Designing a minibinder against a Bacillales threonine transporter

The surface this binder covers is a mostly helical patch of a threonine transporter from Bacillales, where leucines and aromatic side chains lie among polar and charged ones. The binder is a 63-residue helical miniprotein.

Target sequence, possibly one domain of the protein: MINKNDMLNSTLETALRILMLLRNMPDNQLDIDEILLLDYYVLHINDFNSKMESLHPSIPNRENEILVRRKIIQQSILLLDSRNLLTTNYTSSGIRYSSNQLTISFVDYLETPYAEKIKTNISKVNEKSKIELVEEIKKHIYNNPKFWLNEFEYSNTKEI

Starting binder sequence: MEDKERRRQVLRRAAELFLSQAPSGSEESLREFLRIFPKFFGSPEELELFKELLKEVYKEINR

Backbone model:
Amino acid sequence: MINKNDMLNSTLETALRILMLLRNMPDNQLDIDEILLLDYYVLHINDFNSKMESLHPSIPNRENEILVRRKIIQQSILLLDSRNLLTTNYTSSGIRYSSNQLTISFVDYLETPYAEKIKTNISKVNEKSKIELVEEIKKHIYNNPKFWLNEFEYSNTKEI
Amino acid sequence: MEDKERRRQVLRRAAELFLSQAPSGSEESLREFLRIFPKFFGSPEELELFKELLKEVYKEINR
Repeated sequence: MINKNDMLNSTLETALRILMLLRNMPDNQLDIDEILLLDYYVLHINDFNSKMESLHPSIPNRENEILVRRKIIQQSILLLDSRNLLTTNYTSSGIRYSSNQLTISFVDYLETPYAEKIKTNISKVNEKSKIELVEEIKKHIYNNPKFWLNEFEYSNTKEI
Repeated sequence: MEDKERRRQVLRRAAELFLSQAPSGSEESLREFLRIFPKFFGSPEELELFKELLKEVYKEINR
């Protein structure tokens, strides 16, 4: 069971990172799964590029972590939408999210070293084809040998 | 200055965002937000302005 305070604060911090992601992406129309996977990449970029610094420690149970993060991402999107800090686009390919003028003015104010590190990591997203990067991230999360070992050793249904 | 007005406007929106999630605003969630604040908003002056704006927004929502 997720602690109420952890979920609430995690939602707010995640919302701030989503704002930065949407502001700094060339495409600016991302679905929830793209946001989730690209946010993972930004937080754990050292797993993909040894020259870059991650914002969060490496996660041993990546597949389980991504399921938890998806719920938090969804809650963060709803929070941002309720304040008009992103735009929800209803397209033939599904629901997609993009920046708007409020997103831009908010994010361009964020100039701390931590915010700059996030922006730096997002710049690496923009160096790649989004489609190829999303597939690379999926392979990394779902092809983790440590996850399979943990699954067999702990009978994962009990502790996670 | 346009930068001062922009900073105040952004901090007000941050206060609105916080209160949208936690309208009562007093528990562990406020403490955790204050832990998050310096990561994104870098100065003691901005934290004090944020606290003032938080009070203003709270009154507006509950008025």

All structures here are modelled, and every effect on binding is a computed judgment of the interface rather than a measurement. Each design is compared with the reference, the best design so far, which is initially the starting binder. Changes always refer to binder residues.

What happens with Q21I in helix 1 and S29L in helix 2?

Result: The design is predicted to bind worse and is set aside. Glutamine 21 lies against target L8, T11 and L79, whereas isoleucine meets L12 and L79. Leucine 29 firms up a faint contact with target L8, but binder L17 loses target L85. Either change could be responsible.

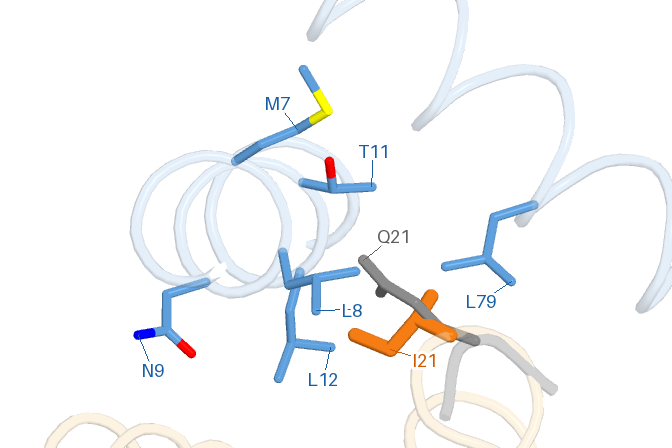
Q21I near target L8, T11, L12 and L79, with the old side chain gray, the new one orange and target residues blue. Each close-up shows one of several predicted models, with close polar atoms joined by dashes; the text follows the consensus of the predictions, so the two can differ.

How does L17D, in helix 1, fare?

Result: It ranks far worse. The leucine nestles among target L12, L79, L80 and L85, and with aspartate the binder has no reliable placement. A charge among four leucines probably gives up water without finding a partner.

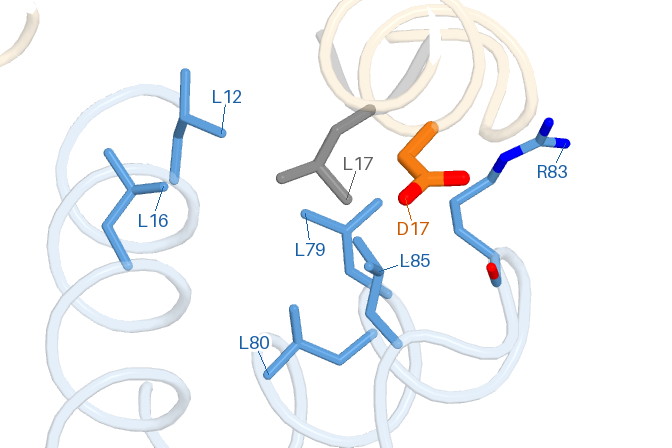
L17D laid onto the reference pose, with target L12, L79, L80 and L85.

What follows from R7E, A14G and L17W, all in helix 1?

Result: The trio is predicted to impair binding severely, and the binder's position becomes uncertain. In the reference, R7 rests on target Y109, A14 on F106 and L17 in the leucine cluster. Tryptophan may be too bulky, glycine may loosen the helix, and glutamate reverses a charge, but these effects cannot be separated.

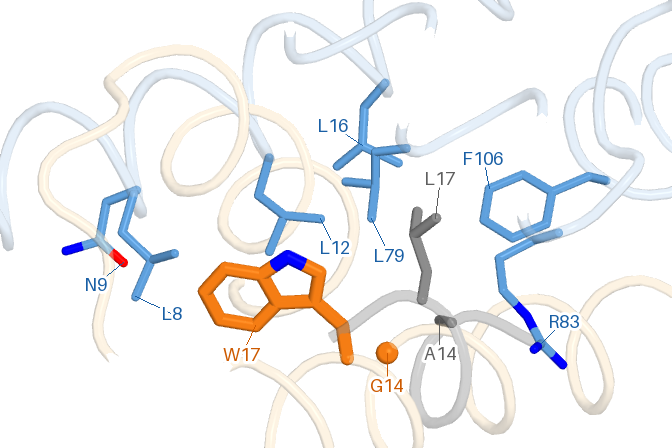
L17W and A14G laid onto the reference pose, near target L12, L79 and F106.

What do A14V and E16S do in helix 1?

Result: This pair ranks worse. Valine keeps alanine's contact with target F106, while serine replaces a salt bridge to target R83 with a hydrogen bond. Binder S20 and F40 gain hydrogen bonds to target R83 and T112, respectively, but binder F41 loses target F106. The missing charge pair is one possible cost.

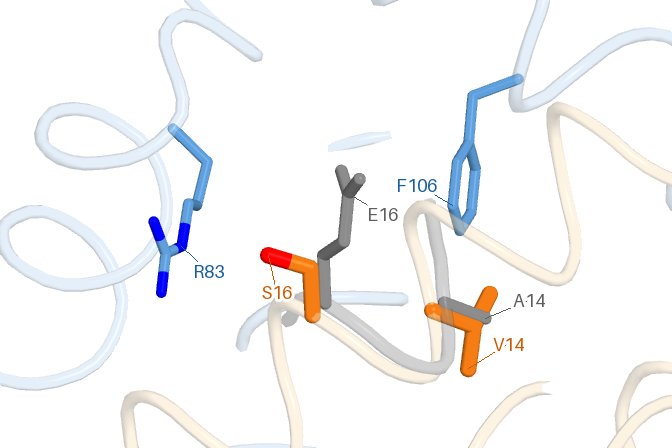
E16S and A14V with target R83 and F106.

How does the binder respond to R35A and F40M in helix 2?

Result: It is predicted to bind far worse, and no dependable complex emerges. In the reference, R35 forms a salt bridge with target E13, and F40 fills a pocket lined by target E13, L16, M20, L110, Y114 and I118. Flexible methionine may fill it less well than a ring, though the bridge is removed too.

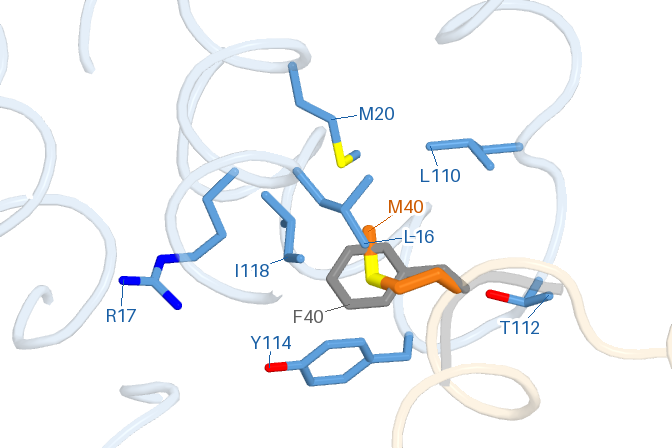
F40M among target L16, M20, L110, Y114 and I118.

What about Q21L alone?

Result: The change is predicted to improve binding, and this design becomes the reference. Leucine keeps target T11 and trades L8 and L79 for L12. A nonpolar side chain plausibly suits this greasy patch better than an amide. Isoleucine is nonpolar too, so its earlier setback may reflect its shape or the accompanying S29L.

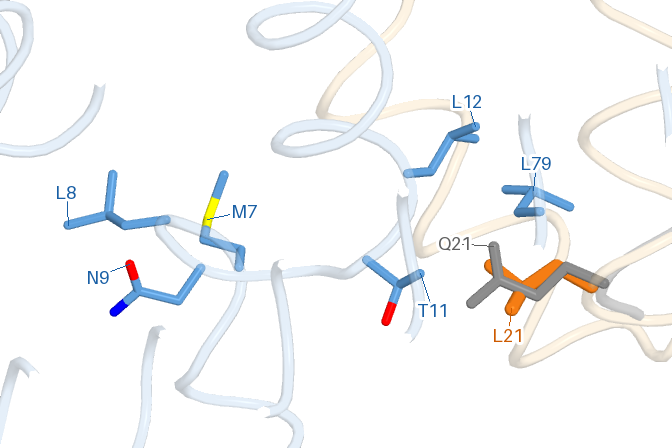
Q21L beside target L8, T11, L12 and L79.

What is the effect of F37A in helix 2?

Result: The design ranks far worse and cannot be placed with confidence. F37 makes no consistent contact with the target, so lost interface contacts do not explain this. The ring may instead support the binder's own fold.

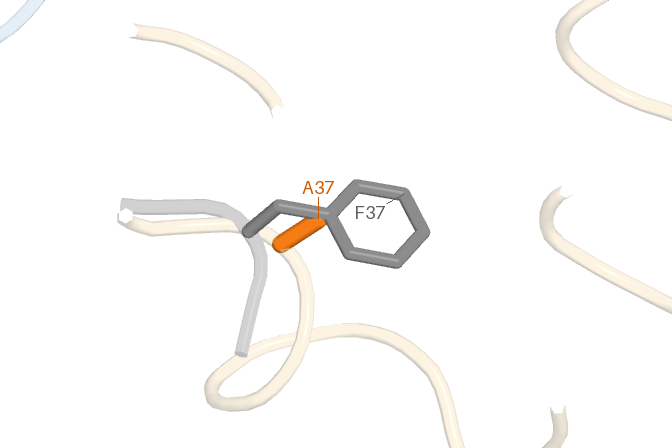
F37A, with no target residue close enough to be drawn.

How do R7H in helix 1 and E46H in helix 3 compare with the reference?

Result: Together they are predicted to impair binding. Both original side chains lie against target Y109 and hydrogen-bond to it, while neither histidine holds a stable target contact. The shorter rings probably cannot reach the tyrosine in the same way.

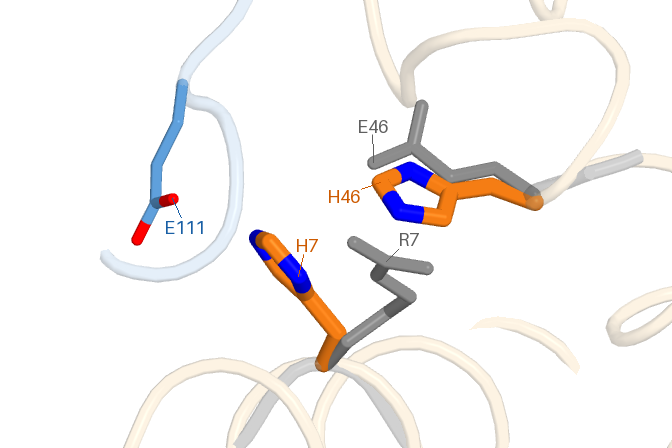
R7H and E46H near target E111, with the old binder laid onto the new pose.

What comes of R13K, E16Q and L21I in helix 1?

Result: The combination ranks worse. Lysine 13 keeps target F106, swaps L102 for L85 and hydrogen-bonds to the backbone of R83. Glutamine 16 still leans on target R83 but lacks a complementary charge. Isoleucine 21 adds target L8 and L79, and binder E32 picks up target N9. A richer set of contacts is no guarantee, and these do not explain the decline.

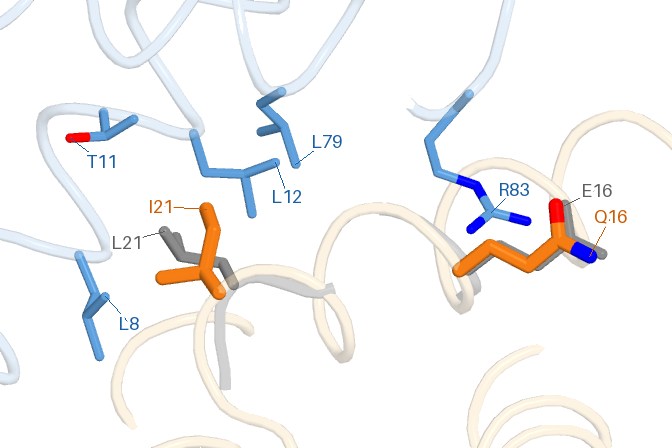
L21I and E16Q with target L8, T11, L12, L79 and R83.

Where does E28D, in helix 2, leave the design?

Result: It ranks about the same and is not kept. Glutamate has no regular target partner, and aspartate only grazes target N5, as expected at the edge of an interface.

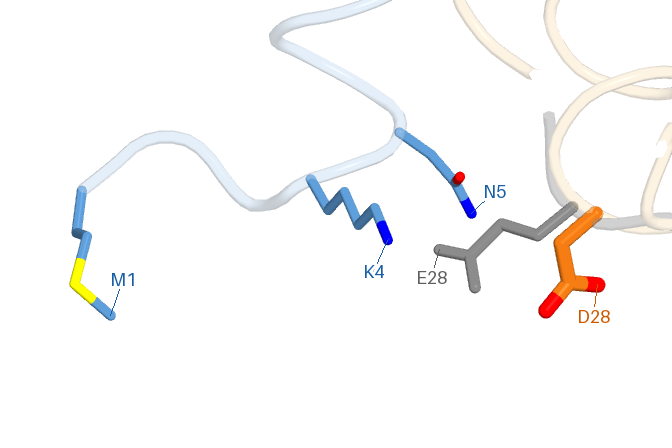
E28D near target M1, K4 and N5.

What happens with F40K in helix 2 and E46S in helix 3?

Result: The design is predicted to bind far worse, with no trustworthy pose. Lysine puts a charge where F40 meets target L16, L110, Y114 and I118, and serine is probably too short to keep E46's hydrogen bond to target Y109. Both replacements of F40 accompany large declines, though neither is tested alone.

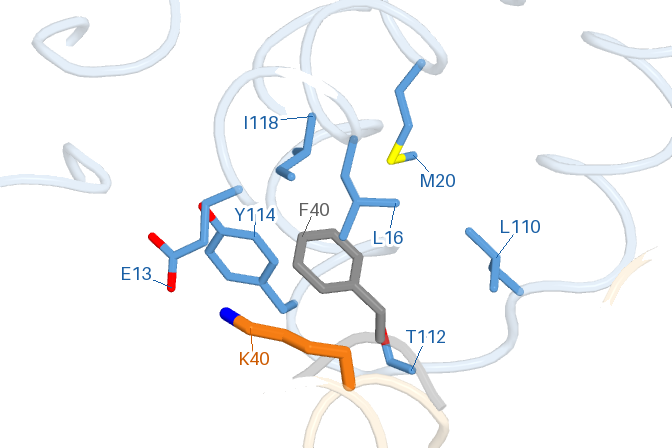
F40K among target E13, L16, L110, Y114 and I118.

How does E28K fare?

Result: Predicted binding is essentially unchanged, and the reference stays. Lysine reaches target N5, which glutamate does not. With either charge tolerated, position 28 appears to contribute little.

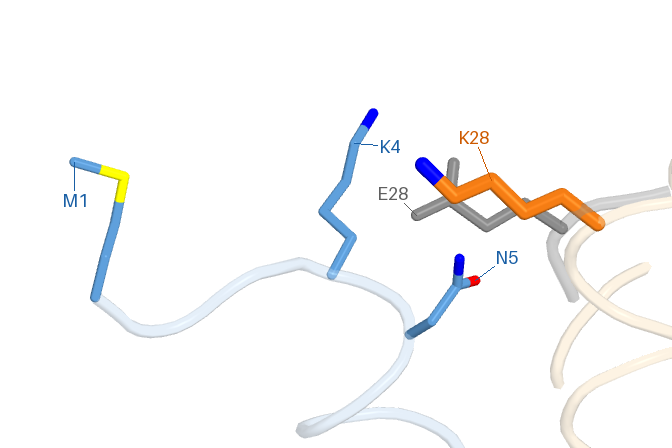
E28K near target M1, K4 and N5.

What does R7Y do in helix 1?

Result: It ranks far worse, leaving the binder without a convincing placement. Arginine both lies along target Y109 and hydrogen-bonds to it. Its long, flexible, positively charged side chain may suit that ring in a way that tyrosine, like histidine and glutamate, cannot.

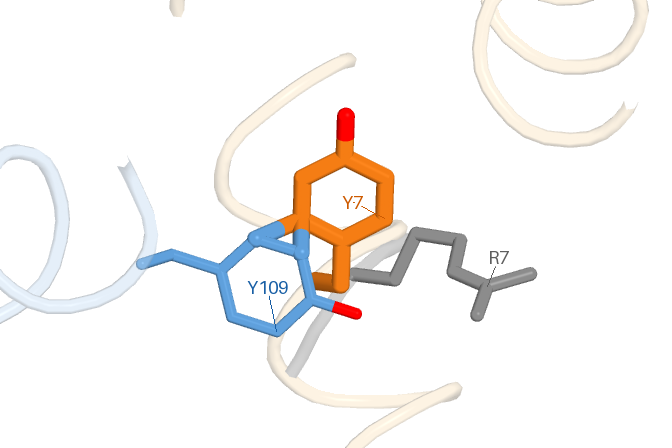
R7Y beside target Y109.

What follows from S20D in helix 1 with E32S and K39R in helix 2?

Result: This design is predicted to bind better and becomes the reference. Serine 20 only brushes target L79 and R83, whereas aspartate rests on L79 and forms a salt bridge with R83. Serine 32 hydrogen-bonds to target N5 and N9, where glutamate has no lasting contact. Arginine 39 keeps lysine's salt bridge to target E13, backbone hydrogen bond to T112 and contact with Y114.

Elsewhere, binder F18 gains target L8 and binder S29 bonds to target N5, while binder A14 and F41 lose target F106 and binder L17 loses target L12. The new polar pairings plausibly help, but no single change can be credited.

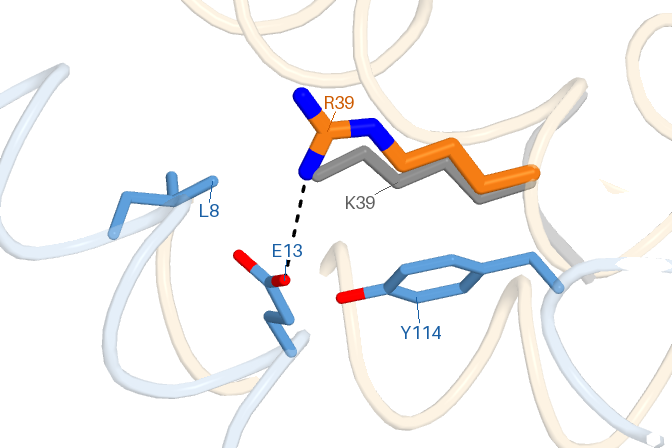
K39R with target E13 and Y114.

What is the effect of R39F in helix 2?

Result: The ranking holds about level, so R39 stays. Phenylalanine loses the salt bridge to target E13 but retains the contact with Y114 and the backbone bond to T112. The bridge seems dispensable, or the ring makes up for it.

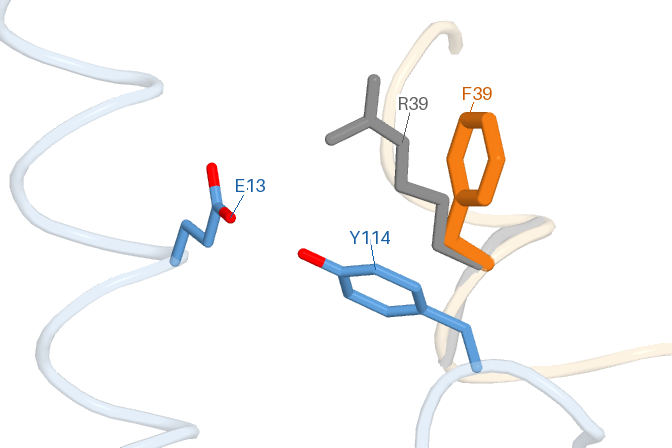
R39F with target E13 and Y114.

How does the binder respond to D3R in helix 1?

Result: The change is predicted to improve binding and joins the reference. Aspartate has no persistent target contact, while arginine reaches target Y109 and forms a salt bridge with E111. Greater length and a reversed charge likely turn an idle position into a useful one.

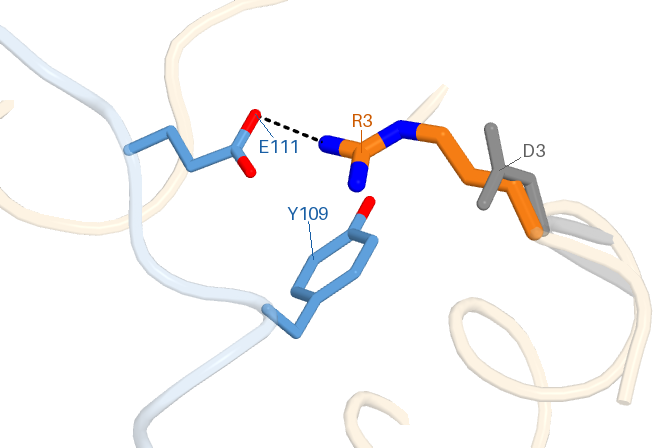
D3R with target Y109 and E111.

What comes of R13I in helix 1 and G42A in the loop after helix 2?

Result: The pair ranks better, and both changes carry forward. Isoleucine keeps arginine's contacts with target L102 and F106 and adds L85, a nonpolar setting that should suit it. Alanine, like glycine, only skims target T112. Binder E16 regains its salt bridge to target R83, while binder F40 loses target I118. The contacts point toward R13I, but it is not tested alone.

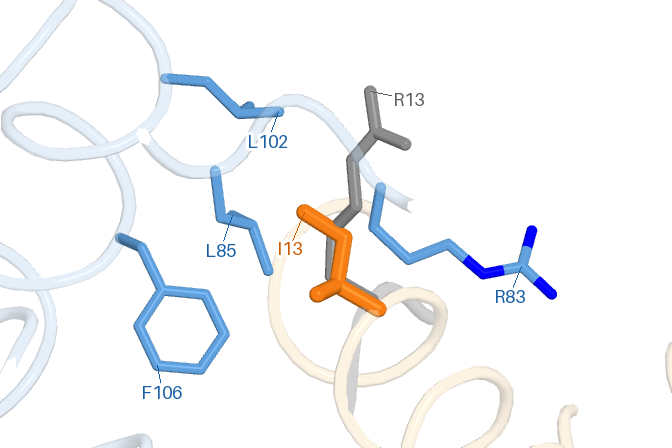
R13I among target R83, L85, L102 and F106.

What do S29Q in helix 2 and F41L in the following loop do?

Result: They are predicted to impair binding sharply and are not kept. Glutamine 29 presses on target L8, which serine scarcely reaches. Leucine 41 preserves phenylalanine's contacts with target Y109 and L110, and binder F40 recovers target I118. These contacts do not account for so large a drop.

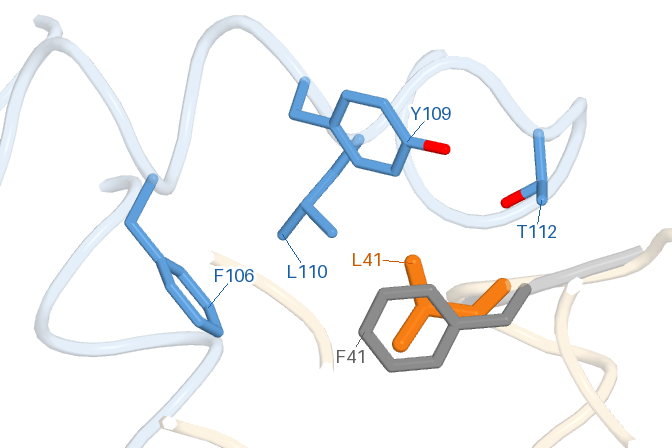
F41L near target F106, Y109, L110 and T112.

The best design overall carries D3R, R13I, S20D, Q21L, E32S, K39R and G42A. It ranks far better than the starting binder, and its interface is predicted with confidence.

Its sequence is: MERKERRRQVLRIAAELFLDLAPSGSEESLRSFLRIFPRFFASPEELELFKELLKEVYKEINR

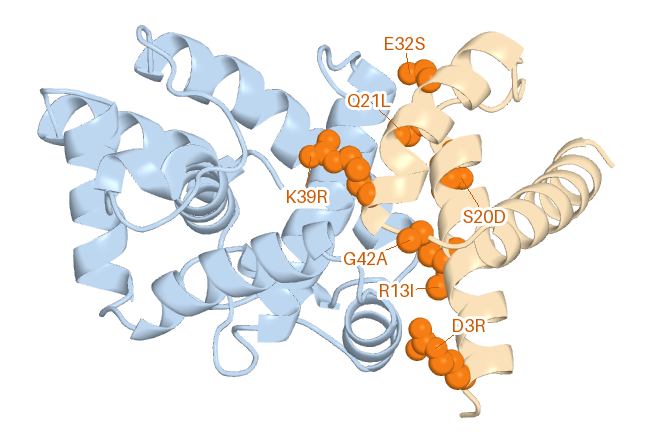
The final complex, with the target pale blue, the binder pale orange and side chains that differ from the start as orange spheres.

The predictions favor nonpolar side chains at the center of this interface: binder L17 against target L79 and L85, binder L21 against target T11 and L12, and binder I13 against target L85, L102 and F106. They also favor keeping phenylalanine at 40, in the pocket around target L16, L110 and Y114, and at 41 beside target Y109, although the evidence for 13, 40 and 41 comes from combined changes.

Around that center, the better-ranked designs match the target's polar groups. Binder R3, R7 and E46 surround target Y109, with R3 also pairing with E111. Acidic binder residues 16 and 20 face target R83, and a small serine at 32 bonds to target N9. Position 28 accepts either charge, and 39 accepts arginine or phenylalanine.

The predictions argue against a charge at 17, tyrosine in place of R7, and trimming F37 even though it lies away from the target. With less certainty, they also discourage neutralizing E16, replacing E46 or enlarging S29.